TssD of Rapidithrix thailandica is a tube protein of the type VI secretion system. The site considered here is a stretch of β-strands and adjoining loops, where exposed hydrophobic side chains lie among acidic and basic ones.

The target sequence is: MSFLAQLSLEEEVYNVIHCTYHFEQDVDRNHKPSGIPRGGRITLLIEARGNSELLRWMVDPAHTKDGKITFFRRDEHARLFHLRFQKAYCIEYHEHFNHDSNVPMQIQLCISVQKMHAEKAAFENKWPVTL

The starting binder, a 116-residue nanobody, is: QVQLVESGGGLVQPGGRLRLSCAASGFTHNVWDGQWYRQSPGTERELVAAILADGTNTDYGDSVKGRFTISRDNAKTTVYLEMNSLKPEDTATYYCSAEDISGDYWGRGTQVTVSS

In silico complex, binder last:
């Protein structure tokens, strides 16, 4: 057991080595929210799976995927945390080749999602309709 | 429609073993995570074991680690829980759960009782 998280992209599954996401919001002079939250970016470091179609996803600016990231939480009563997303574009792709044949090749992705759900919280980007 | 049906529960003596099965129907693919939870009256539901969609990434609650084993058979769309060295503290209703990109699904539970 060497992985803390797993990415499911439609019918493809990848082991996740590292995952971050964040949200931010502008504030007014009284330090209260003054706009709408921005977010929906998830940065992932994953293990490659050979003939993965991730690069094809990256180079097709109209192609979106739905998916989920599952995390193992470490406490006395082990718990799963699920981050679900819809209509994700791959906006950054960085492939890292390692000469050591016993270390899996790694891919860093950044995805931008239209909708995201984390437990009871939800987020949606209100993108203009272009297609 | 996804449905989960647990089986294999029952009464067993301390030190005994049981095998729980969770038959899933309505899935047309294998990209879903399988889980077993348990709950005793008056307690919070706790995760017992999880097996991710790849069938190899697993995790266990600390109180069952080394005694319980989760596995899955994707051809039968079934998740198993092998329970060895059972203790009275393992007495609970055991629930199967499955989770995919669309949501969460739960079974109705099966009772496991460990008693002399």
């Amino acid at each position: 057991m060497s992985f803390l998280a797993q990415l499911s992209l439609e019918e493809e599954v990848y082991n996740v080595i590292h995952c971050t996401y964040h949200f931010e919001q502008d504030v007014d002079r009284n330090h209260k929210p003054s706009g709408i939250p921005r977010g929906g970016r998830i940065t992932l470091l994953i293990e490659a799976r050979g003939n993965s179609e991730l690069l094809r996803w990256m180079v097709d600016p109209a192609h979106t995927k739905d998916g989920k990231i599952t995390f193992f939480r470490r406490d006395e009563h082990a718990r799963l945390f699920h981050l679900r997303f819809q209509k994700a574009y791959c906006i950054e792709y960085h492939e890292h080749f390692n000469h050591d044949s016993n270390v899996p090749m790694q891919i860093q992705l950044c995805i931008s999602v239209q909708k995201m759900h984390a437990e009871k919280a939800a987020f949606e980007n209100k993108w203009p309709v272009t297609l | 429609q996804v449905q989960l049906v647990e089986s294999g529960g029952g009464l067993v003596q301390p030190g005994g073993r049981l095998r729980l099965s969770c038959a899933a129907s309505g899935f047309t693919h294998n990209v879903w995570d399988g889980q077993w939870y348990r709950q005793s009256p008056g307690t919070e539901r706790e995760l017992v074991a999880a097996i991710l969609a790849d069938g190899t990434n697993t995790d266990y609650g600390d109180s069952v680690k080394g005694r319980f084993t989760i596995s899955r058979d994707n051809a039968k769309t079934t998740v198993y829980l092998e329970m060895n060295s059972l203790k009275p503290e393992d007495t609970a209703t055991y629930y199967c759960s499955a989770e995919d990109i669309s949501g969460d699904y739960w079974g109705r539970g099966t009772q496991v009782t460990v008693s002399s």

Numbering runs sequentially along each chain and follows no antibody scheme. All structures and outcomes are computed, and none has been confirmed by experiment. Each variant is made from the current lead, initially the starting design, and compared with it.

The first variant is L52V+I101N. Binder Leu52, in CDR2, rests against target Gln6, Thr70 and Phe72, while Ile101, in CDR3, covers target Asp66, Gly67 and Lys68. Predicted affinity declines. The variant cannot be placed reliably on the target. Both substitutions remove nonpolar surface, which may explain the loss, but their effects cannot be separated.

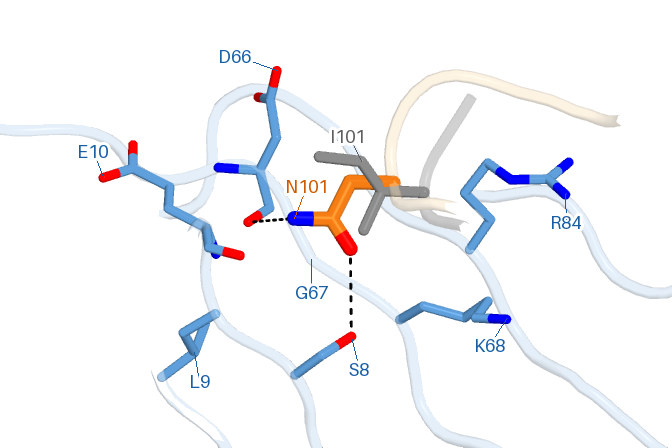
I101N near target Asp66, Gly67 and Lys68, with the old side chain gray, the new one orange and target residues blue. These views use one predicted model apiece and draw its polar contacts as dashes; a bond that most other predictions lack is treated as absent in the text.

D33L replaces a CDR1 aspartate that forms a salt bridge with target Lys68 and a hydrogen bond to Thr70. After this substitution, the modelled binder likely holds more loosely. No dependable binding geometry emerges. Leucine can make neither polar interaction, a plausible cause.

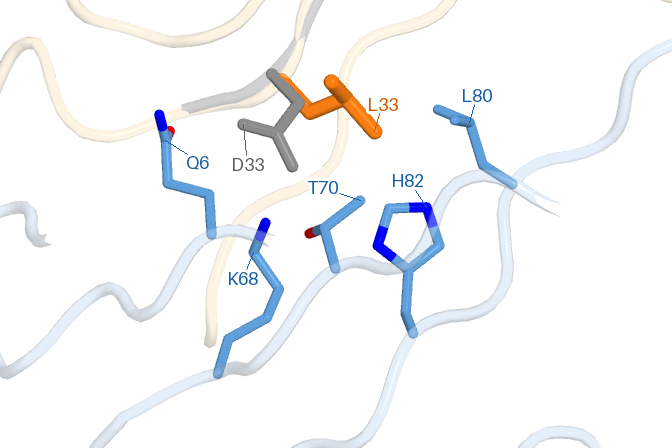
D33L, laid onto the earlier design's pose, near target Lys68 and Thr70.

D33E+I101P lengthens that same partner of target Lys68 and puts proline in place of the isoleucine lying over target residues 66 to 68. In the prediction, the pair appears to compromise binding. The pose is again uncertain. Glutamate may misplace the charge, or proline may distort CDR3, and neither can be blamed alone.

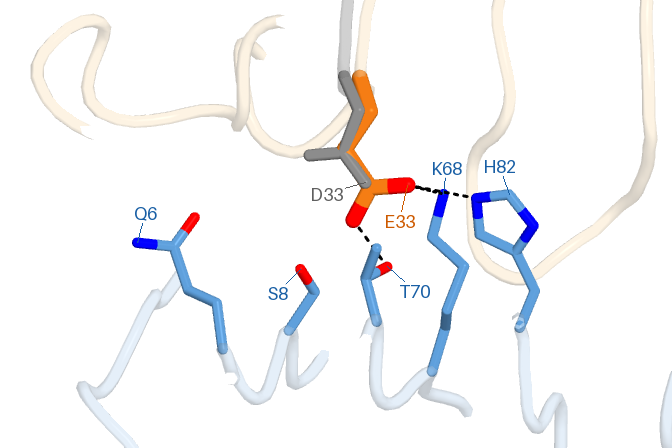
D33E near target Lys68, Thr70 and His82.

V31P alters a CDR1 valine that lies against target Glu11 and Val13. With the current lead as baseline, computed affinity stays about level. Proline touches the same two residues, apparently serving as another compact nonpolar group, and binder Glu99 gains contact with target Arg84. The substitution is not kept.

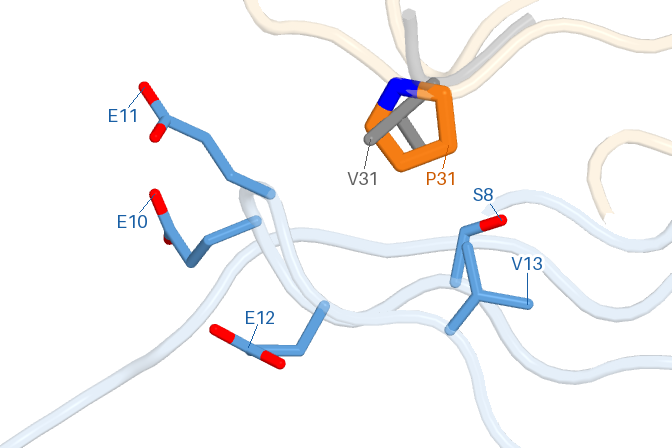
V31P beside target Glu11 and Val13.

In Q35M+D100Y, the original glutamine touches target Leu80, and the aspartate hydrogen-bonds through its backbone to target Arg84. The expectation is that binding is essentially unchanged. Met35 reaches both Leu80 and His82 of the target, while Tyr100 only grazes Lys68 and Arg84. Binder Asp33 replaces Glu99 as the hydrogen-bond partner of His82. Gains and losses may cancel, and the starting design remains the lead.

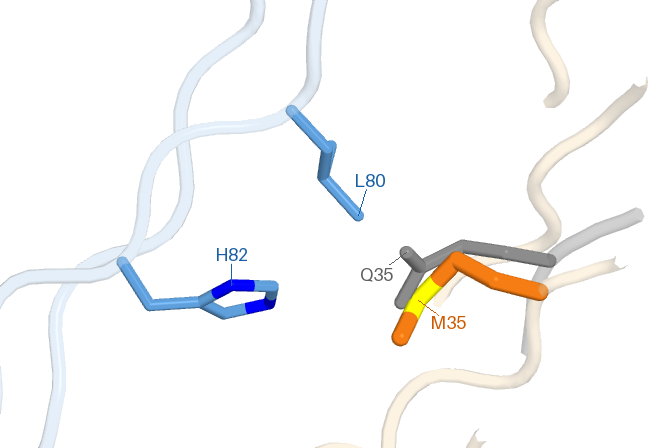
Q35M beside target Leu80 and His82.

H29Y+S102Y changes a CDR1 histidine that brushes target Glu11 and a CDR3 serine with no lasting target contact. With this pair, the binder is expected to bind far more tightly, and the variant becomes the current lead. Tyr29 lies against target Glu10 and Glu11, and Tyr102 both contacts and hydrogen-bonds to target Asp66. Binder Ile101 additionally reaches target Ser8 and Glu10, although Leu52 leaves target Thr70. Tyrosine probably suits these acidic loops because it offers a broad ring and a hydrogen-bond donor together. The credit belongs to the pair.

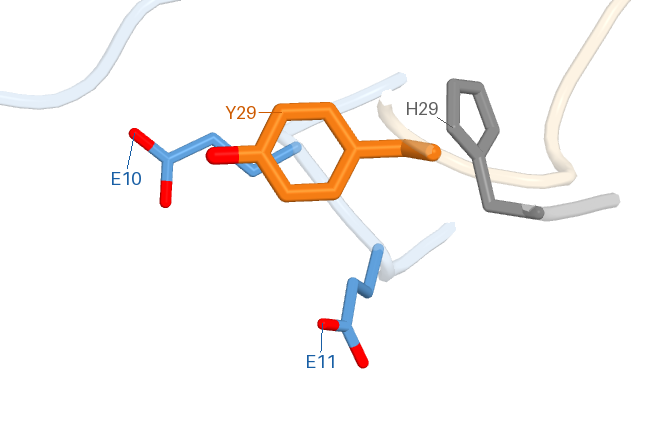
H29Y beside target Glu10 and Glu11.

Y29K+T58Y exchanges the ring resting on target Glu10 and Glu11 for lysine, and enlarges a CDR2 threonine that skims target Phe72. Predicted affinity falls below that of the current lead. Lys29 forms a salt bridge with Glu11 but loses Glu10, and Tyr58 still scarcely meets Phe72. Binder Val31 and Leu47 also lose target Val13 and Ala78, respectively. A complementary charge may be a poor replacement for the ring, though Tyr58 could share responsibility.

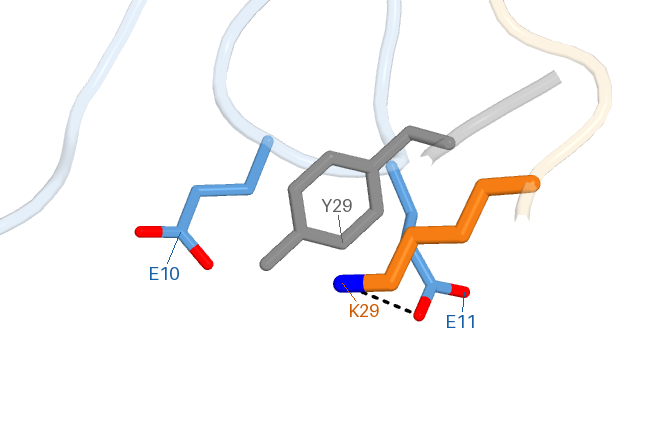
Y29K beside target Glu10 and Glu11.

N57T replaces a CDR2 asparagine that, in the current lead, sits against target Leu4. Afterward, the modelled binder likely binds as before. Thr57 hydrogen-bonds to target Gln6 and touches Phe72, seemingly an even trade, and the substitution is not retained.

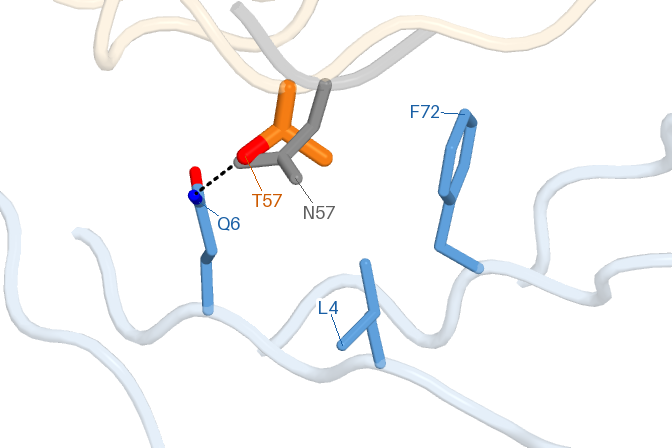
N57T among target Leu4, Gln6 and Phe72.

D59E extends a CDR2 aspartate that contacts target Phe72 and Ala78. By computation, it appears neutral. Glu59 keeps Phe72 and gives up Ala78, suggesting that the extra reach offers little. The lead is unchanged.

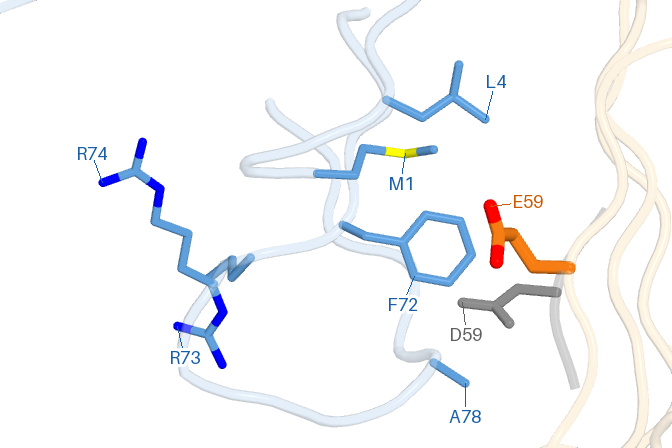
D59E near target Phe72, Arg74 and Ala78.

V31P is next made in the lead carrying Tyr29, where the valine still touches target Glu11 and Val13. Against this baseline, it lowers predicted affinity. Proline retains both contacts, but binder Tyr29 loses target Glu10, and new CDR2 interactions with target Leu4, Asn15 and Arg74 do not compensate. Proline's constrained backbone may hinder the seating of the nearby tyrosine, a cost that would have been absent when position 29 held a loosely engaged histidine.

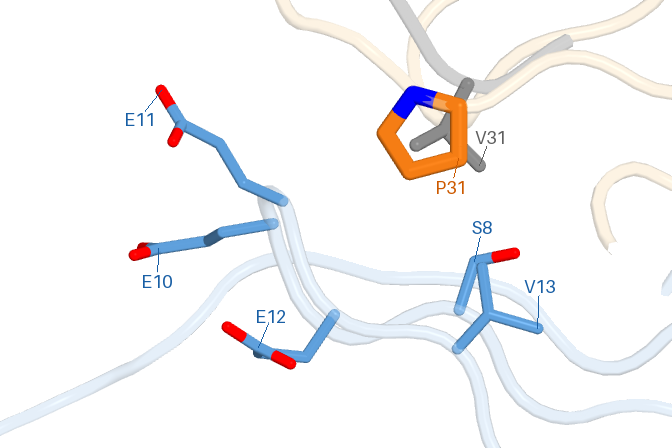
V31P near target Glu10, Glu11 and Val13.

D59N+D104E neutralizes the aspartate beside target Phe72 and Ala78 and lengthens a CDR3 aspartate paired with target Arg84. The prediction is that binding stays much the same, and neither change is kept. Asn59 still touches Phe72. Glu104 nearly loses Arg84, but binder Glu99 takes up a salt bridge to it, which may offset the loss.

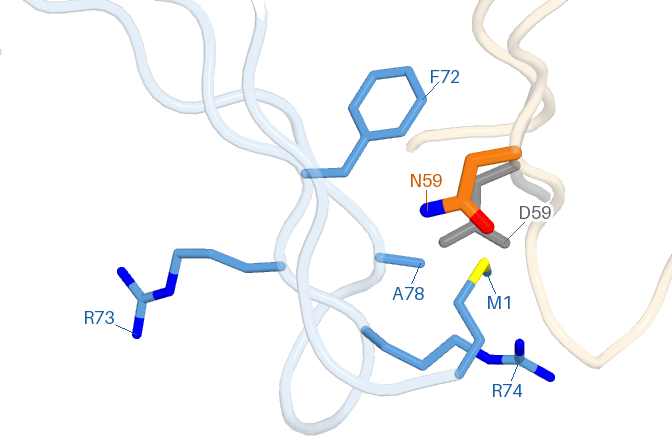
D59N near target Phe72, Arg74 and Ala78.

E99G+Y102R replaces two CDR3 side chains that touch and hydrogen-bond to the target, the glutamate at His82 and the tyrosine at Asp66. The binder is expected to bind about as tightly. Gly99 makes a backbone hydrogen bond to target Lys68, Arg102 merely brushes target Arg84, and binder Ala53 and Asp54 gain backbone hydrogen bonds to target Gln6. These may balance the lost interactions, so Tyr102 seems dispensable in this combination. The current lead stands.

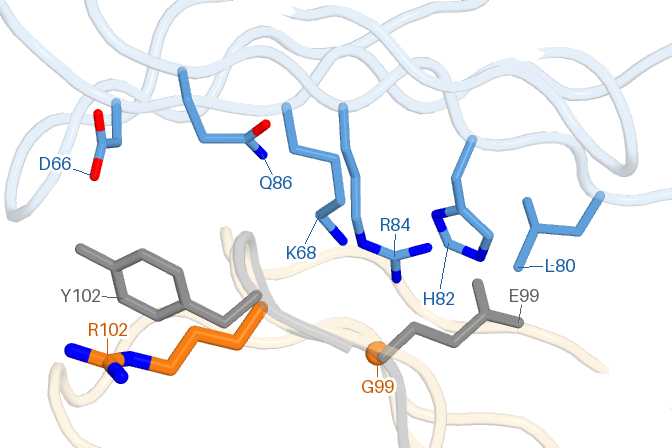
E99G+Y102R near target Asp66, Lys68, His82 and Arg84.

D59Y puts an aromatic ring where the aspartate meets target Phe72 and Ala78. Predicted affinity shows no real departure from the current lead, which is retained. Tyr59 touches the same pair, while binder Leu52 loses Phe72 and Asp54 gains contact with target Gln6. Position 59 seems tolerant of both size and loss of charge.

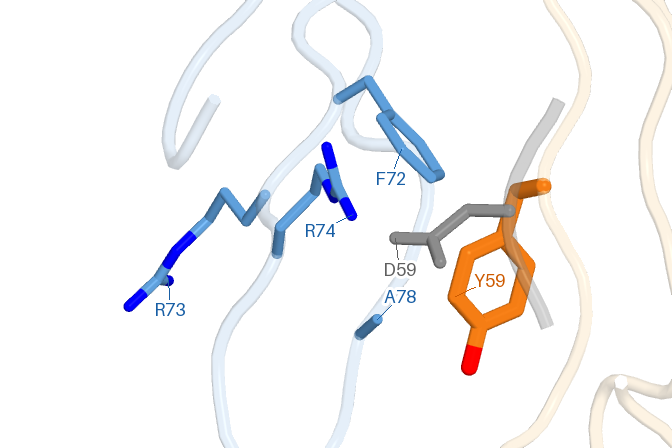
D59Y near target Phe72, Arg74 and Ala78.

T58A trims the threonine that lightly touches target Phe72. After this substitution, the modelled binder likely binds tighter, and it becomes the current lead. Ala58 remains marginal to Phe72. Elsewhere, binder Asp33 gains target Leu80 and Ile101 loses target Ser8. These contacts do not clearly explain the improvement.

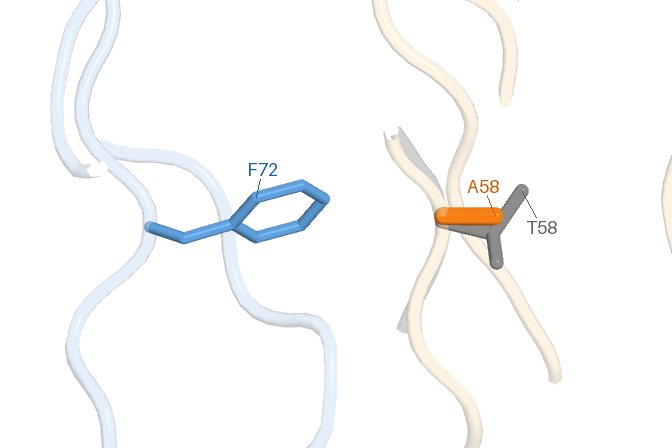
T58A beside target Phe72.

E99S shortens the glutamate that rests on and hydrogen-bonds to target His82. In the prediction, it appears to boost binding, and it is carried forward. Ser99 preserves both interactions. Binder Asp59 gains a salt bridge and Tyr60 a backbone hydrogen bond to target Arg74, while some packing against target Leu80 and Ala78 is lost. A small hydroxyl side chain may satisfy His82 while letting the binder settle toward Arg74. The earlier glycine, tested alongside Y102R, offered no such hydroxyl.

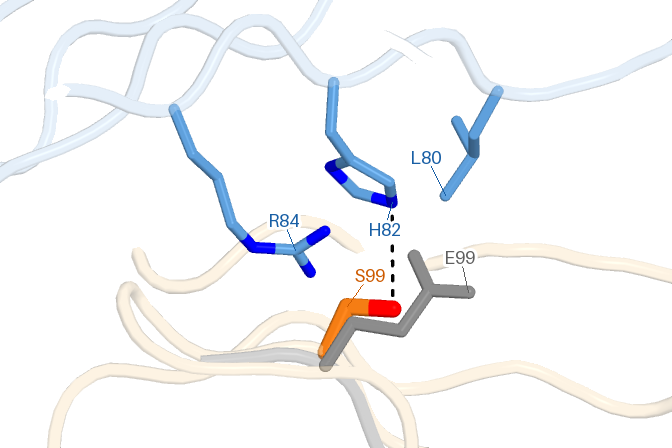
E99S near target Leu80, His82 and Arg84.

D54I replaces a CDR2 aspartate that lies against target Gln6 and hydrogen-bonds to it through both backbone and side chain. Computed affinity remains near the baseline, and the substitution is not adopted. Ile54 keeps the backbone bond and spreads over target Gln6, Val13 and Tyr14. Added nonpolar contact plausibly repays the missing side-chain bond.

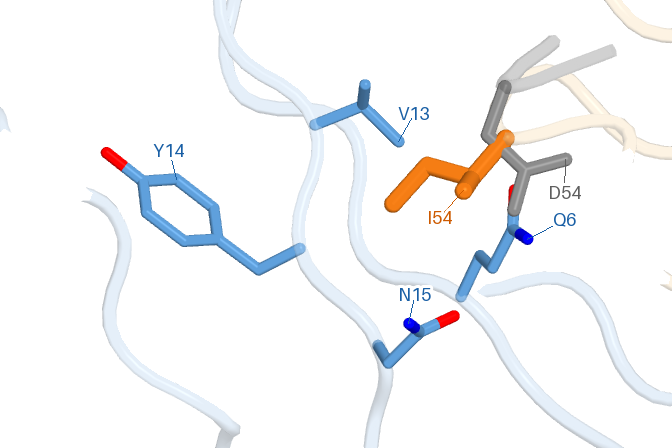
D54I near target Gln6, Val13 and Tyr14.

The best design overall carries H29Y+T58A+E99S+S102Y. Its interface is modelled with confidence, and it is predicted to bind far better than the starting nanobody.

Its sequence is: QVQLVESGGGLVQPGGRLRLSCAASGFTYNVWDGQWYRQSPGTERELVAAILADGTNADYGDSVKGRFTISRDNAKTTVYLEMNSLKPEDTATYYCSASDIYGDYWGRGTQVTVSS

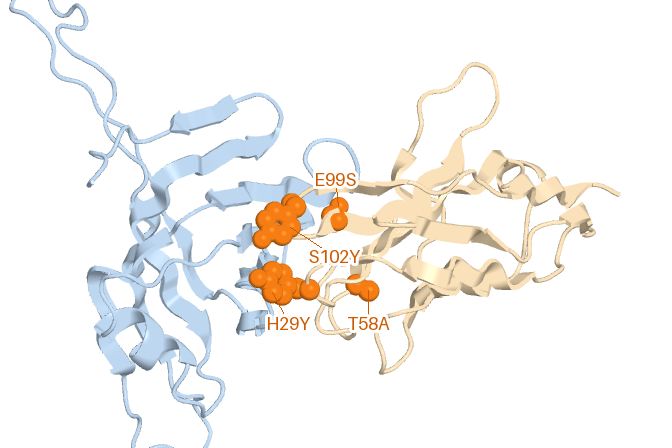
The final complex, with the target pale blue, the binder pale orange and the side chains that differ from the start as orange spheres.

For this target, the predictions favor a binder that covers the strands and also reaches the acidic loops. Tyrosines at binder positions 29 and 102, against target Glu10, Glu11 and Asp66, together bring the largest predicted gain. Small residues are preferred at two other positions: alanine at 58, and serine at 99, where it hydrogen-bonds to target His82. The favored design retains Asp33 for target Lys68 and Thr70, Leu52 for target Gln6 and Phe72, and Ile101 for target residues 66 to 68. It meets target Arg74 and Arg84 with acidic side chains and backbone hydrogen bonds.

Binder positions 54, 57 and 59 accept the alternatives tried, without predicted benefit. The predictions argue against leucine at 33 and against proline at 31 once Tyr29 is present. They also disfavor L52V+I101N, D33E+I101P and Y29K+T58Y as pairs, each of which gives up a large side chain that lies against the target.